# Shaping a minibinder against a Streptomyces recombinase

A lone histidine marks this site on a Streptomyces recombinase family protein. It sits in a loop, between a polar patch rich in threonine and a largely hydrophobic helix.

Target sequence: MATSTLPKAVAFLRVAPQDTDKLTAAQEKLFTQYAERHGFDLRHIEFESESTVNVSRIGQVIGEHKAQHFLVLSMQNVTTHAVIADALEQAIMLGSGAEIHEVETEEPNSR

Starting minibinder, 80 residues: MTAEEYEAYLEKFERQFGETKNPVVKAVLTMGIGIAARGAVLAKKGLAEPEEAQSSKEYVEQGDQVVDMQIKIDAARANN

Computed backbone of the complex, before any changes:
């Protein structure tokens, strides 16, 4: 039975302690809307609430779900350190082949 | 993060800088070496401001993880 009708995606969201449930829900909606619009099967949203980011966990989540697409609001949400963001993008693409999507920069009106 | 922890990261980053040919990894390590060295000095003196200390801790921990991951990827690709 073919179960891979849609490409698999996972999302990653950093949540600050001061973020409201309303803000978090809105951010989750951006991921689900993006996945629906692009025909992705959104398998998981990984939440990070600590001030550091567990970079190895990102690789684990992508691998556990066999995701072809990795969704974030922006790479700055993942890490505020641009040099690390660049290295993480390289590691994700070379290690998993997943395509990275920054859903805030791909707003519907910027088609 | 203690001065000793920063010094351990500094030693590791300096070794890894000499071993890798990957320019993206070298860039992470170059900044990490500077941050770890400064972090160790400030930690010994008790002069690190909370936001700067948190940012420095984040960088060295994140840098360590991404460098380790990329070195493993590079090694695997070189064997194929």
């Amino acid at each position: 039975m073919a179960t891979s009708t849609l490409p698999k995606a996972v999302a990653f969201l950093r949540v600050a302690p001061q973020d409201t449930d309303k803000l978090t829900a809105a951010q989750e909606k951006l991921f689900t809307q993006y996945a629906e619009r692009h025909g992705f099967d959104l398998r998981h949203i990984e939440f990070e609430s600590e001030s550091t980011v567990n970079v190895s966990r990102i690789g684990q989540v992508i691998g556990e779900h066999k995701a072809q697409h990795f969704l974030v609001l922006s790479m700055q949400n993942v890490t505020t350190h641009a040099v690390i963001a660049d290295a993480l993008e390289q590691a994700i693409m070379l290690g998993s082949g997943a395509e990275i999507h920054e859903v805030e920069t791909e707003e519907p009106n910027s088609r | 993060m203690t001065a000793e922890e920063y010094e351990a990261y500094l030693e590791k980053f300096e070794r890894q800088f000499g071993e890798t040919k990957n320019p993206v990894v070298k860039a992470v390590l170059t900044m990490g070496i500077g941050i770890a060295a400064r972090g160790a000095v400030l930690a010994k003196k008790g002069l690190a401001e909370p936001e700067e200390a948190q940012s420095s801790k984040e960088y060295v921990e994140q840098g360590d993880q991404v460098v380790d991951m990329q070195i493993k990827i590079d090694a695997a690709r070189a064997n194929n």

None of these binders was made or assayed, and all structures and binding effects are predictions.

The binder's third helix initially ran from target Ser51 and Thr52, past His81, to Leu94 and Gly95, while its second helix met Val83 and Ala87. Each trial mutated the best binder so far, called the reference.

## Along the target helix and its neighboring loops

In the first trial, Gln70→Trp in helix 3 was predicted to improve binding greatly. Glutamine had rested against target Gln90 and Ala91, hydrogen bonding to the Ala91 backbone. Tryptophan kept both neighbors, reached Leu94 and bonded to the Ala87 backbone instead. Its indole ring plausibly covered more hydrophobic surface while still donating a hydrogen bond. This variant became the reference.

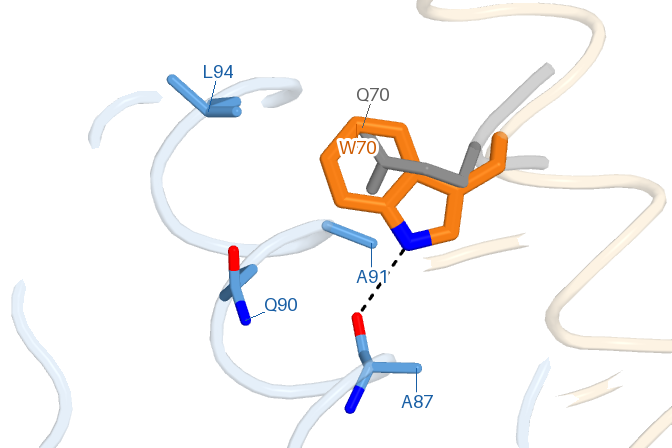
Gln70→Trp, with the old side chain gray, the new one orange, and target Ala87, Gln90, Ala91 and Leu94 blue. Throughout, dashed lines are the polar contacts of just the one model drawn; the text follows the consensus of the predictions, so the two can differ.

Once Val28→Met/Met31→Leu/Glu58→Leu was made, the predicted interaction was severely undermined. Met28 reached target Ile84 and Ala87, but Leu31 lost Val83, and Leu58 traded a salt bridge with Arg14 for contact with Thr52. Losing that charge pair may have mattered, though the trial did not isolate it.

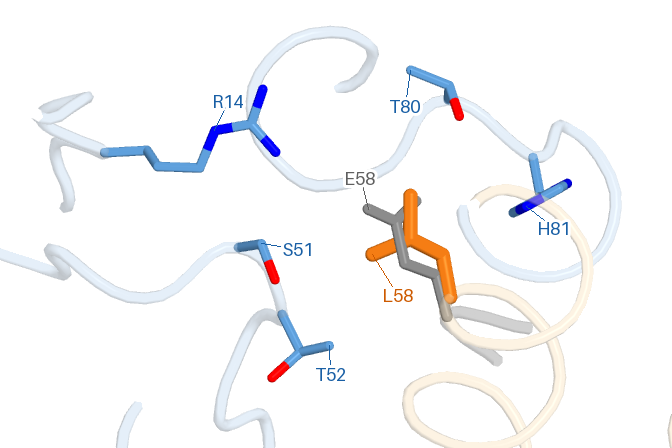
Glu58→Leu near target Arg14, Thr52 and His81.

For Gln54→Lys/Ser55→Asn/Tyr59→Arg, expected binding was much weaker than the reference's. Binder Ser55 had made a backbone hydrogen bond with target His81, and Tyr59 had lain against His81 and Ile84. Arginine may suit that partly greasy surface poorly, but the variant could not be placed reliably.

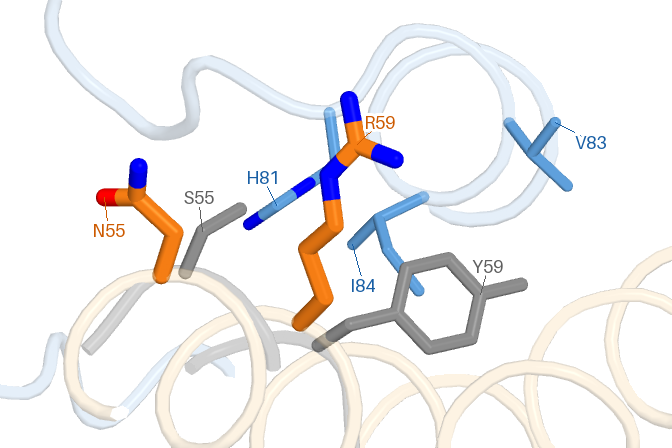
Tyr59→Arg/Ser55→Asn laid onto the reference pose, near target His81, Val83 and Ile84.

Binding was computed for Met69→Leu, which hurt it. The side chain's contact moved from target Leu88 to Ala91, and binder Gln65 lost its hydrogen bond to the target Ser56 backbone. Flexible, unbranched methionine may reach Leu88 more easily.

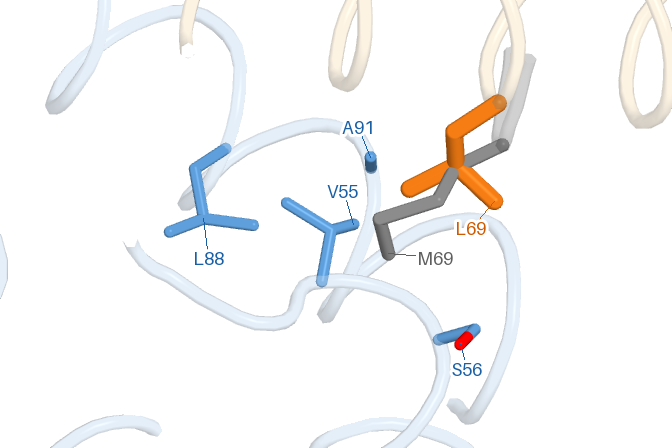
Met69→Leu near target Ser56, Leu88 and Ala91.

The Gln54→Phe/Lys57→Leu/Met69→Arg mutant looked like a long step backward in the predictions. It removed the lysine that bonded to target Thr52 and put a charge where methionine had met Leu88. Either could have been costly, but no dependable bound structure emerged.

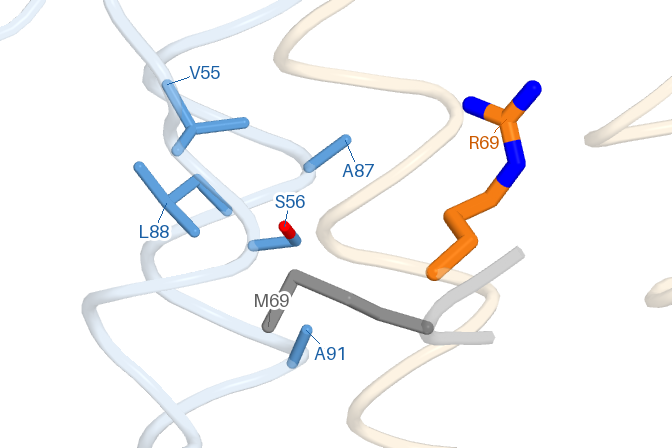
Met69→Arg laid onto the reference pose, near target Val55, Leu88 and Ala91.

## The target helix from Val83 to Gly95

Ala27→Arg in helix 2 was predicted to make no real difference to binding. Alanine had grazed target Val83, whereas arginine lay against it and formed a salt bridge with Asp86. The cost of ordering and partly dehydrating arginine may have offset those gains, and the reference kept alanine.

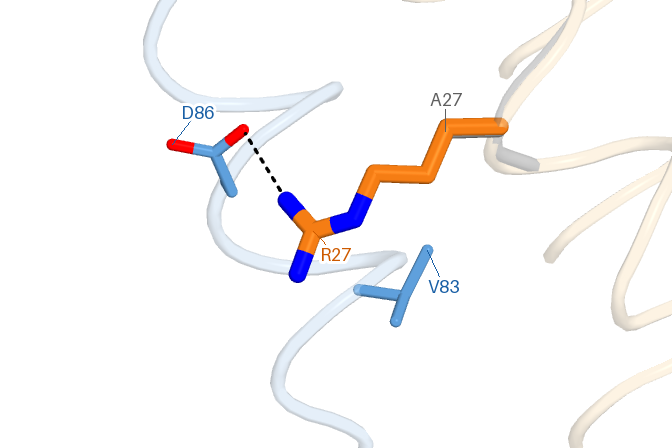
Ala27→Arg beside target Val83 and Asp86.

With Ala27→Gly/Ile73→Lys/Arg77→Leu in place, the modelled interaction was greatly weakened. Binder Ile73 had covered target Ala91 and Gly95, while the other two positions had only skimmed the surface. Lysine may fit that nonpolar patch badly, and glycine can destabilize helices, but the new contacts remained uncertain.

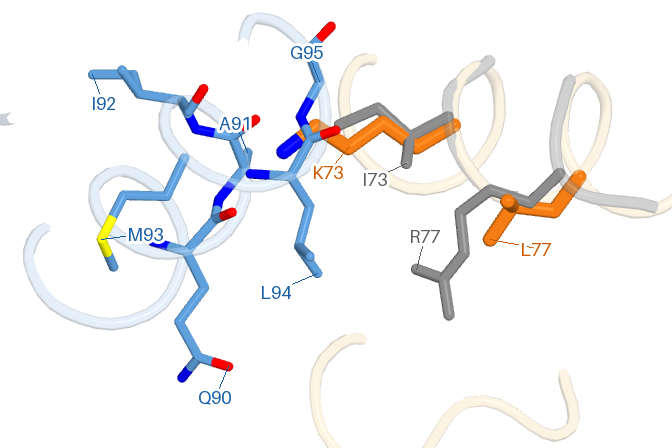
Ile73→Lys/Arg77→Leu laid onto the reference pose, near target Ala91, Leu94 and Gly95.

For Gly63→Val/Val66→Lys/Met69→Ile, binding was expected to fall far below the reference's. The original residues had faced target Ile84, Ala87 and Leu88, respectively. Branching and charge could have disrupted this hydrophobic seam, although there was no trustworthy complex to inspect.

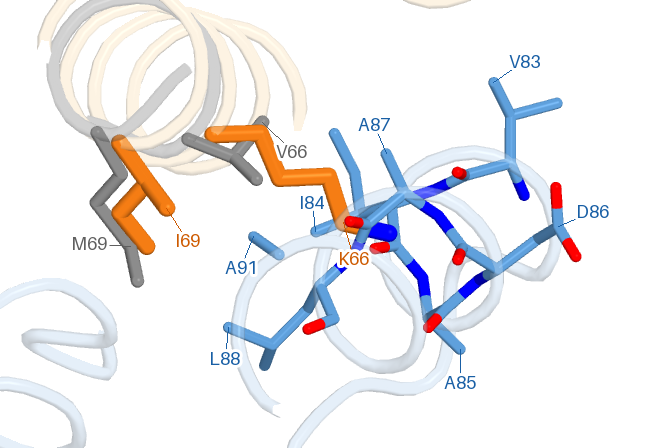
Val66→Lys/Met69→Ile laid onto the reference pose, near target Ile84, Ala87 and Leu88.

Binding was modelled for Phe17→Tyr/Gly39→Met/Trp70→Gln, which hurt it badly. Binder positions 17 and 39 had no lasting target contact before or after. Gln70 gave up target Leu94 and the Ala87 bond, while binder Gln65 lost contacts with target Asn54 and Val55. Given the first trial, removing tryptophan was the likeliest cause.

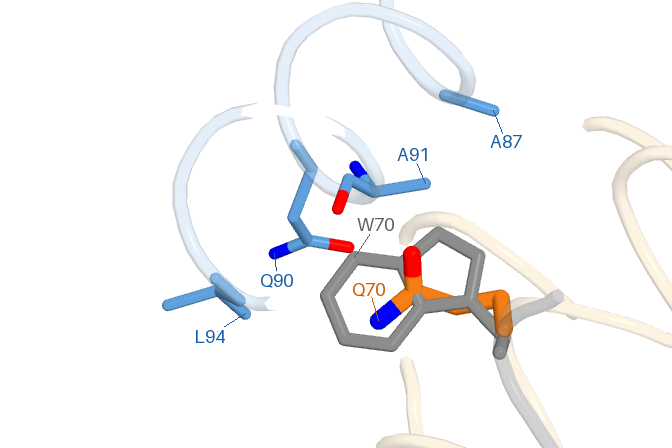
Trp70→Gln beside target Ala87, Gln90, Ala91 and Leu94.

## The loops around Thr52 and His81

The Met31→Arg/Tyr59→Phe/Glu61→Ile mutant looked like an improvement in predicted binding. Phe59 kept target His81 and Ile84 and added Val83, which position 31 now only brushed. Ile61 stayed against target Thr52 without glutamate's hydrogen bond. Nearby, binder Gln54 gained a bond to Thr52, and binder Glu58 engaged Thr80 and His81. The helix may have settled better against the loops, though no single mutation could be credited. All three entered the reference.

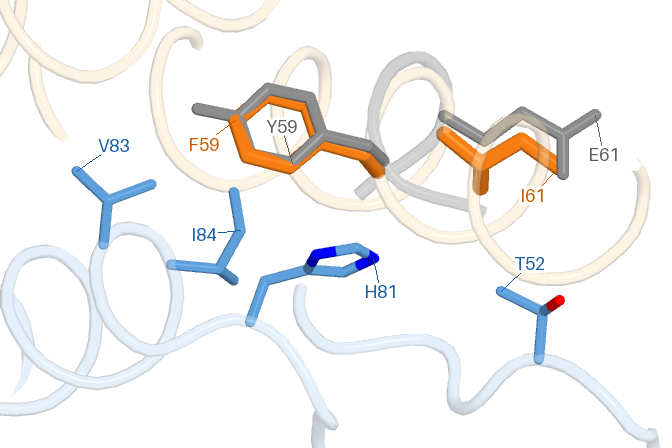
Tyr59→Phe/Glu61→Ile beside target Thr52, His81, Val83 and Ile84.

Gln62→Met was predicted to impair binding. Glutamine had hydrogen bonded to target Thr79 and the backbones of Val53 and Val78. Methionine touched Val53, Thr79 and Ile84 without those bonds, suggesting that this spot rewards an amide, which can both donate and accept them.

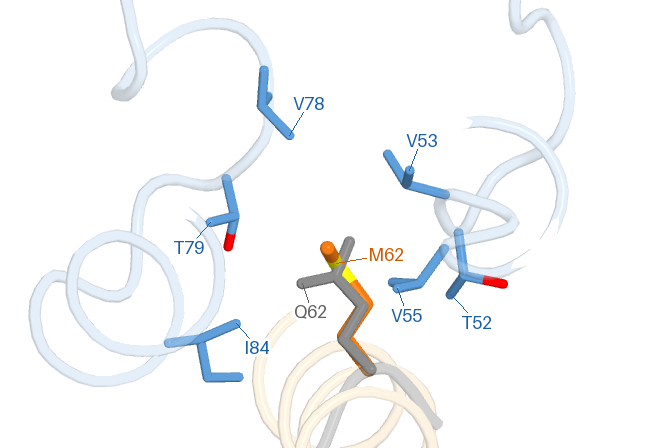
Gln62→Met among target Val53, Val78, Thr79 and Ile84.

Once Glu58→Gln was made, the computed interaction was weakened. Glutamine retained the bonding to target Thr80 and the contact with His81, but binder positions 54, 58 and 62 all lost contact with target Thr52. Negative charge may help near target Arg14, although this reference lacked the earlier salt bridge.

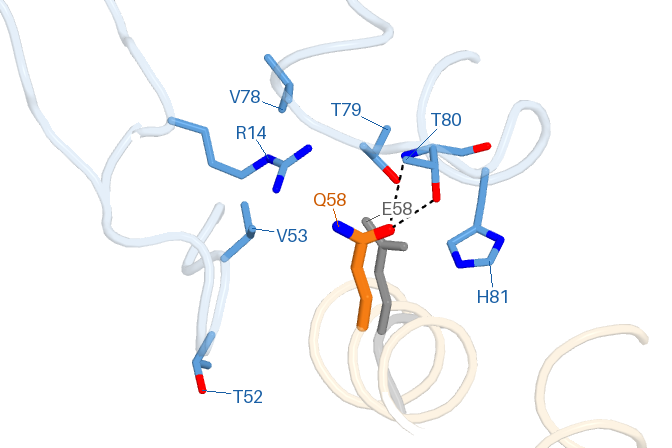
Glu58→Gln near target Arg14, Thr52, Thr80 and His81.

## The Asn54 to Ser56 edge and the wider interface

For Val28→Met/Ser55→His/Gln65→Leu, expected binding was far weaker than the reference's. Binder Gln65 had bonded to target Asn54 and the Val55 backbone, which leucine's side chain cannot do. The other mutations altered partners of target Val83 and His81, and without a credible bound arrangement the cause stayed open.

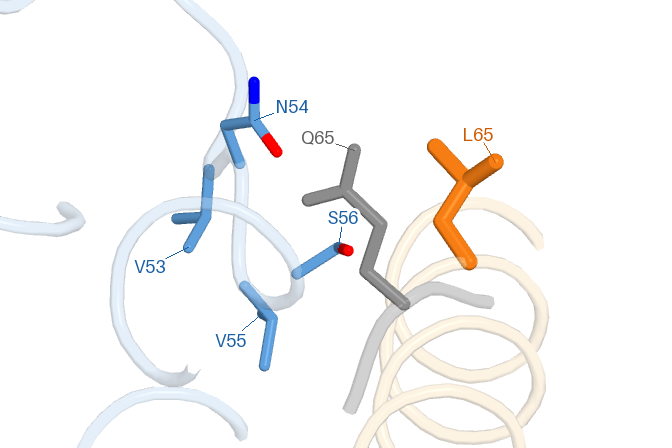
Gln65→Leu laid onto the reference pose, near target Asn54, Val55 and Ser56.

Binding was computed for Gln54→Ser/Glu58→Gln/Gln65→Thr, which reduced it sharply. Binder Ser54 no longer reached target Thr52, Gln58 lost Thr80 and His81, and Thr65 touched Val55 and Ser56 without hydrogen bonding. The shorter side chains may have compounded the penalty already seen for Glu58→Gln.

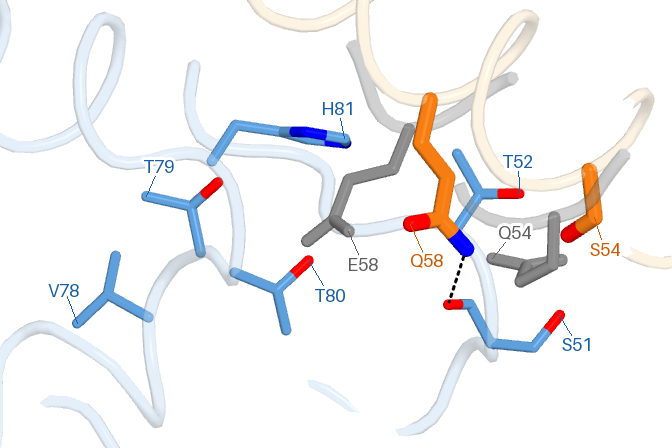
Glu58→Gln/Gln54→Ser near target Thr52, Thr80 and His81.

The Ala27→Glu/Lys57→Ile/Ile73→Met mutant looked like a major setback for predicted binding. Met73 added target Leu94, while positions 27 and 57 had little or no contact. Elsewhere, binder Gln54 and Glu58 lost their bonds to target Thr52 and Thr80. The contacts did not reveal which mutation disturbed them.

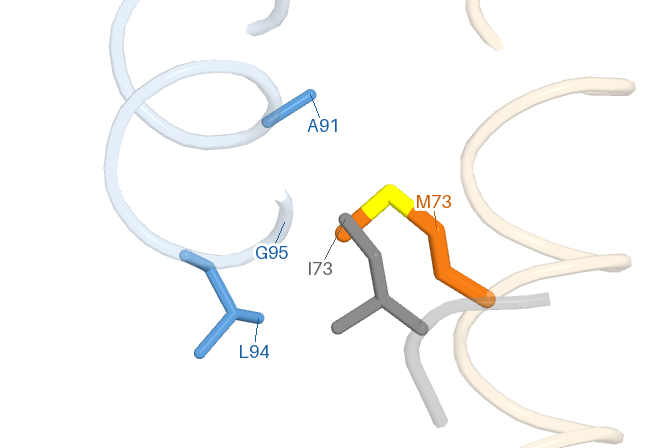
Ile73→Met beside target Ala91, Leu94 and Gly95.

After Ser55→Asn/Gln65→Tyr/Trp70→Met, the modelled interaction was heavily undermined. Binder Asn55 lost the bond with target His81, Tyr65 lost those with Asn54 and Val55, and Met70 relinquished Ala87 and Leu94. New contacts with target Ser51 and Thr52 apparently could not compensate.

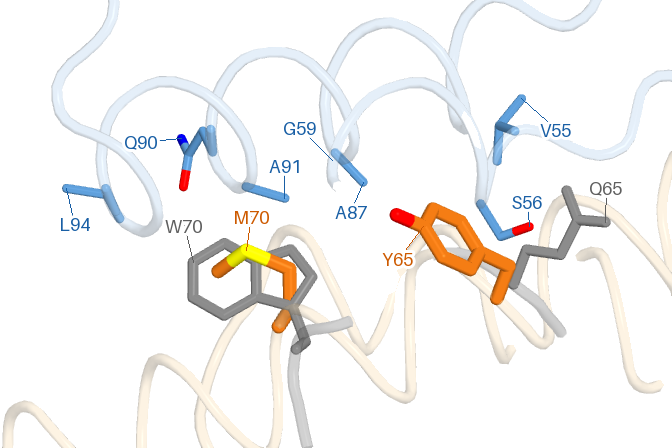
Gln65→Tyr/Trp70→Met near target Val55, Ser56, Gln90 and Ala91.

## What this target wants from a binder

The best design carried Met31→Arg/Tyr59→Phe/Glu61→Ile/Gln70→Trp. It had a confidently modelled interface and was predicted to bind far better than the starting binder.

Final sequence: MTAEEYEAYLEKFERQFGETKNPVVKAVLTRGIGIAARGAVLAKKGLAEPEEAQSSKEFVIQGDQVVDMWIKIDAARANN

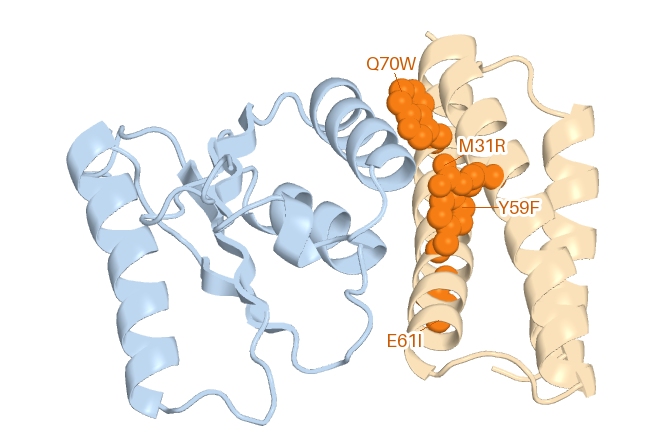
The final complex, with the target pale blue, the binder pale orange and the side chains changed from the start as orange spheres.

The predictions favored a third helix that matched two kinds of surface. Against the target helix, they favored tryptophan at binder position 70, the clearest single gain, alongside nonpolar Val66, Met69 and Ile73. Phe59 near target His81 and Ile61 on target Thr52 were favored as a set with Arg31.

Toward the target loops, they favored long polar side chains on the binder: a carboxylate at 58, an amide at 62 and, on evidence from combined mutations only, glutamine at 65.

They argued against exchanging those hydrogen bonding groups for hydrophobic ones and, less certainly, against positive charges at binder positions 59, 66, 69 and 73. Even conservative swaps at 58 and 69 lowered predicted binding, and an added salt bridge at 27 brought no clear gain.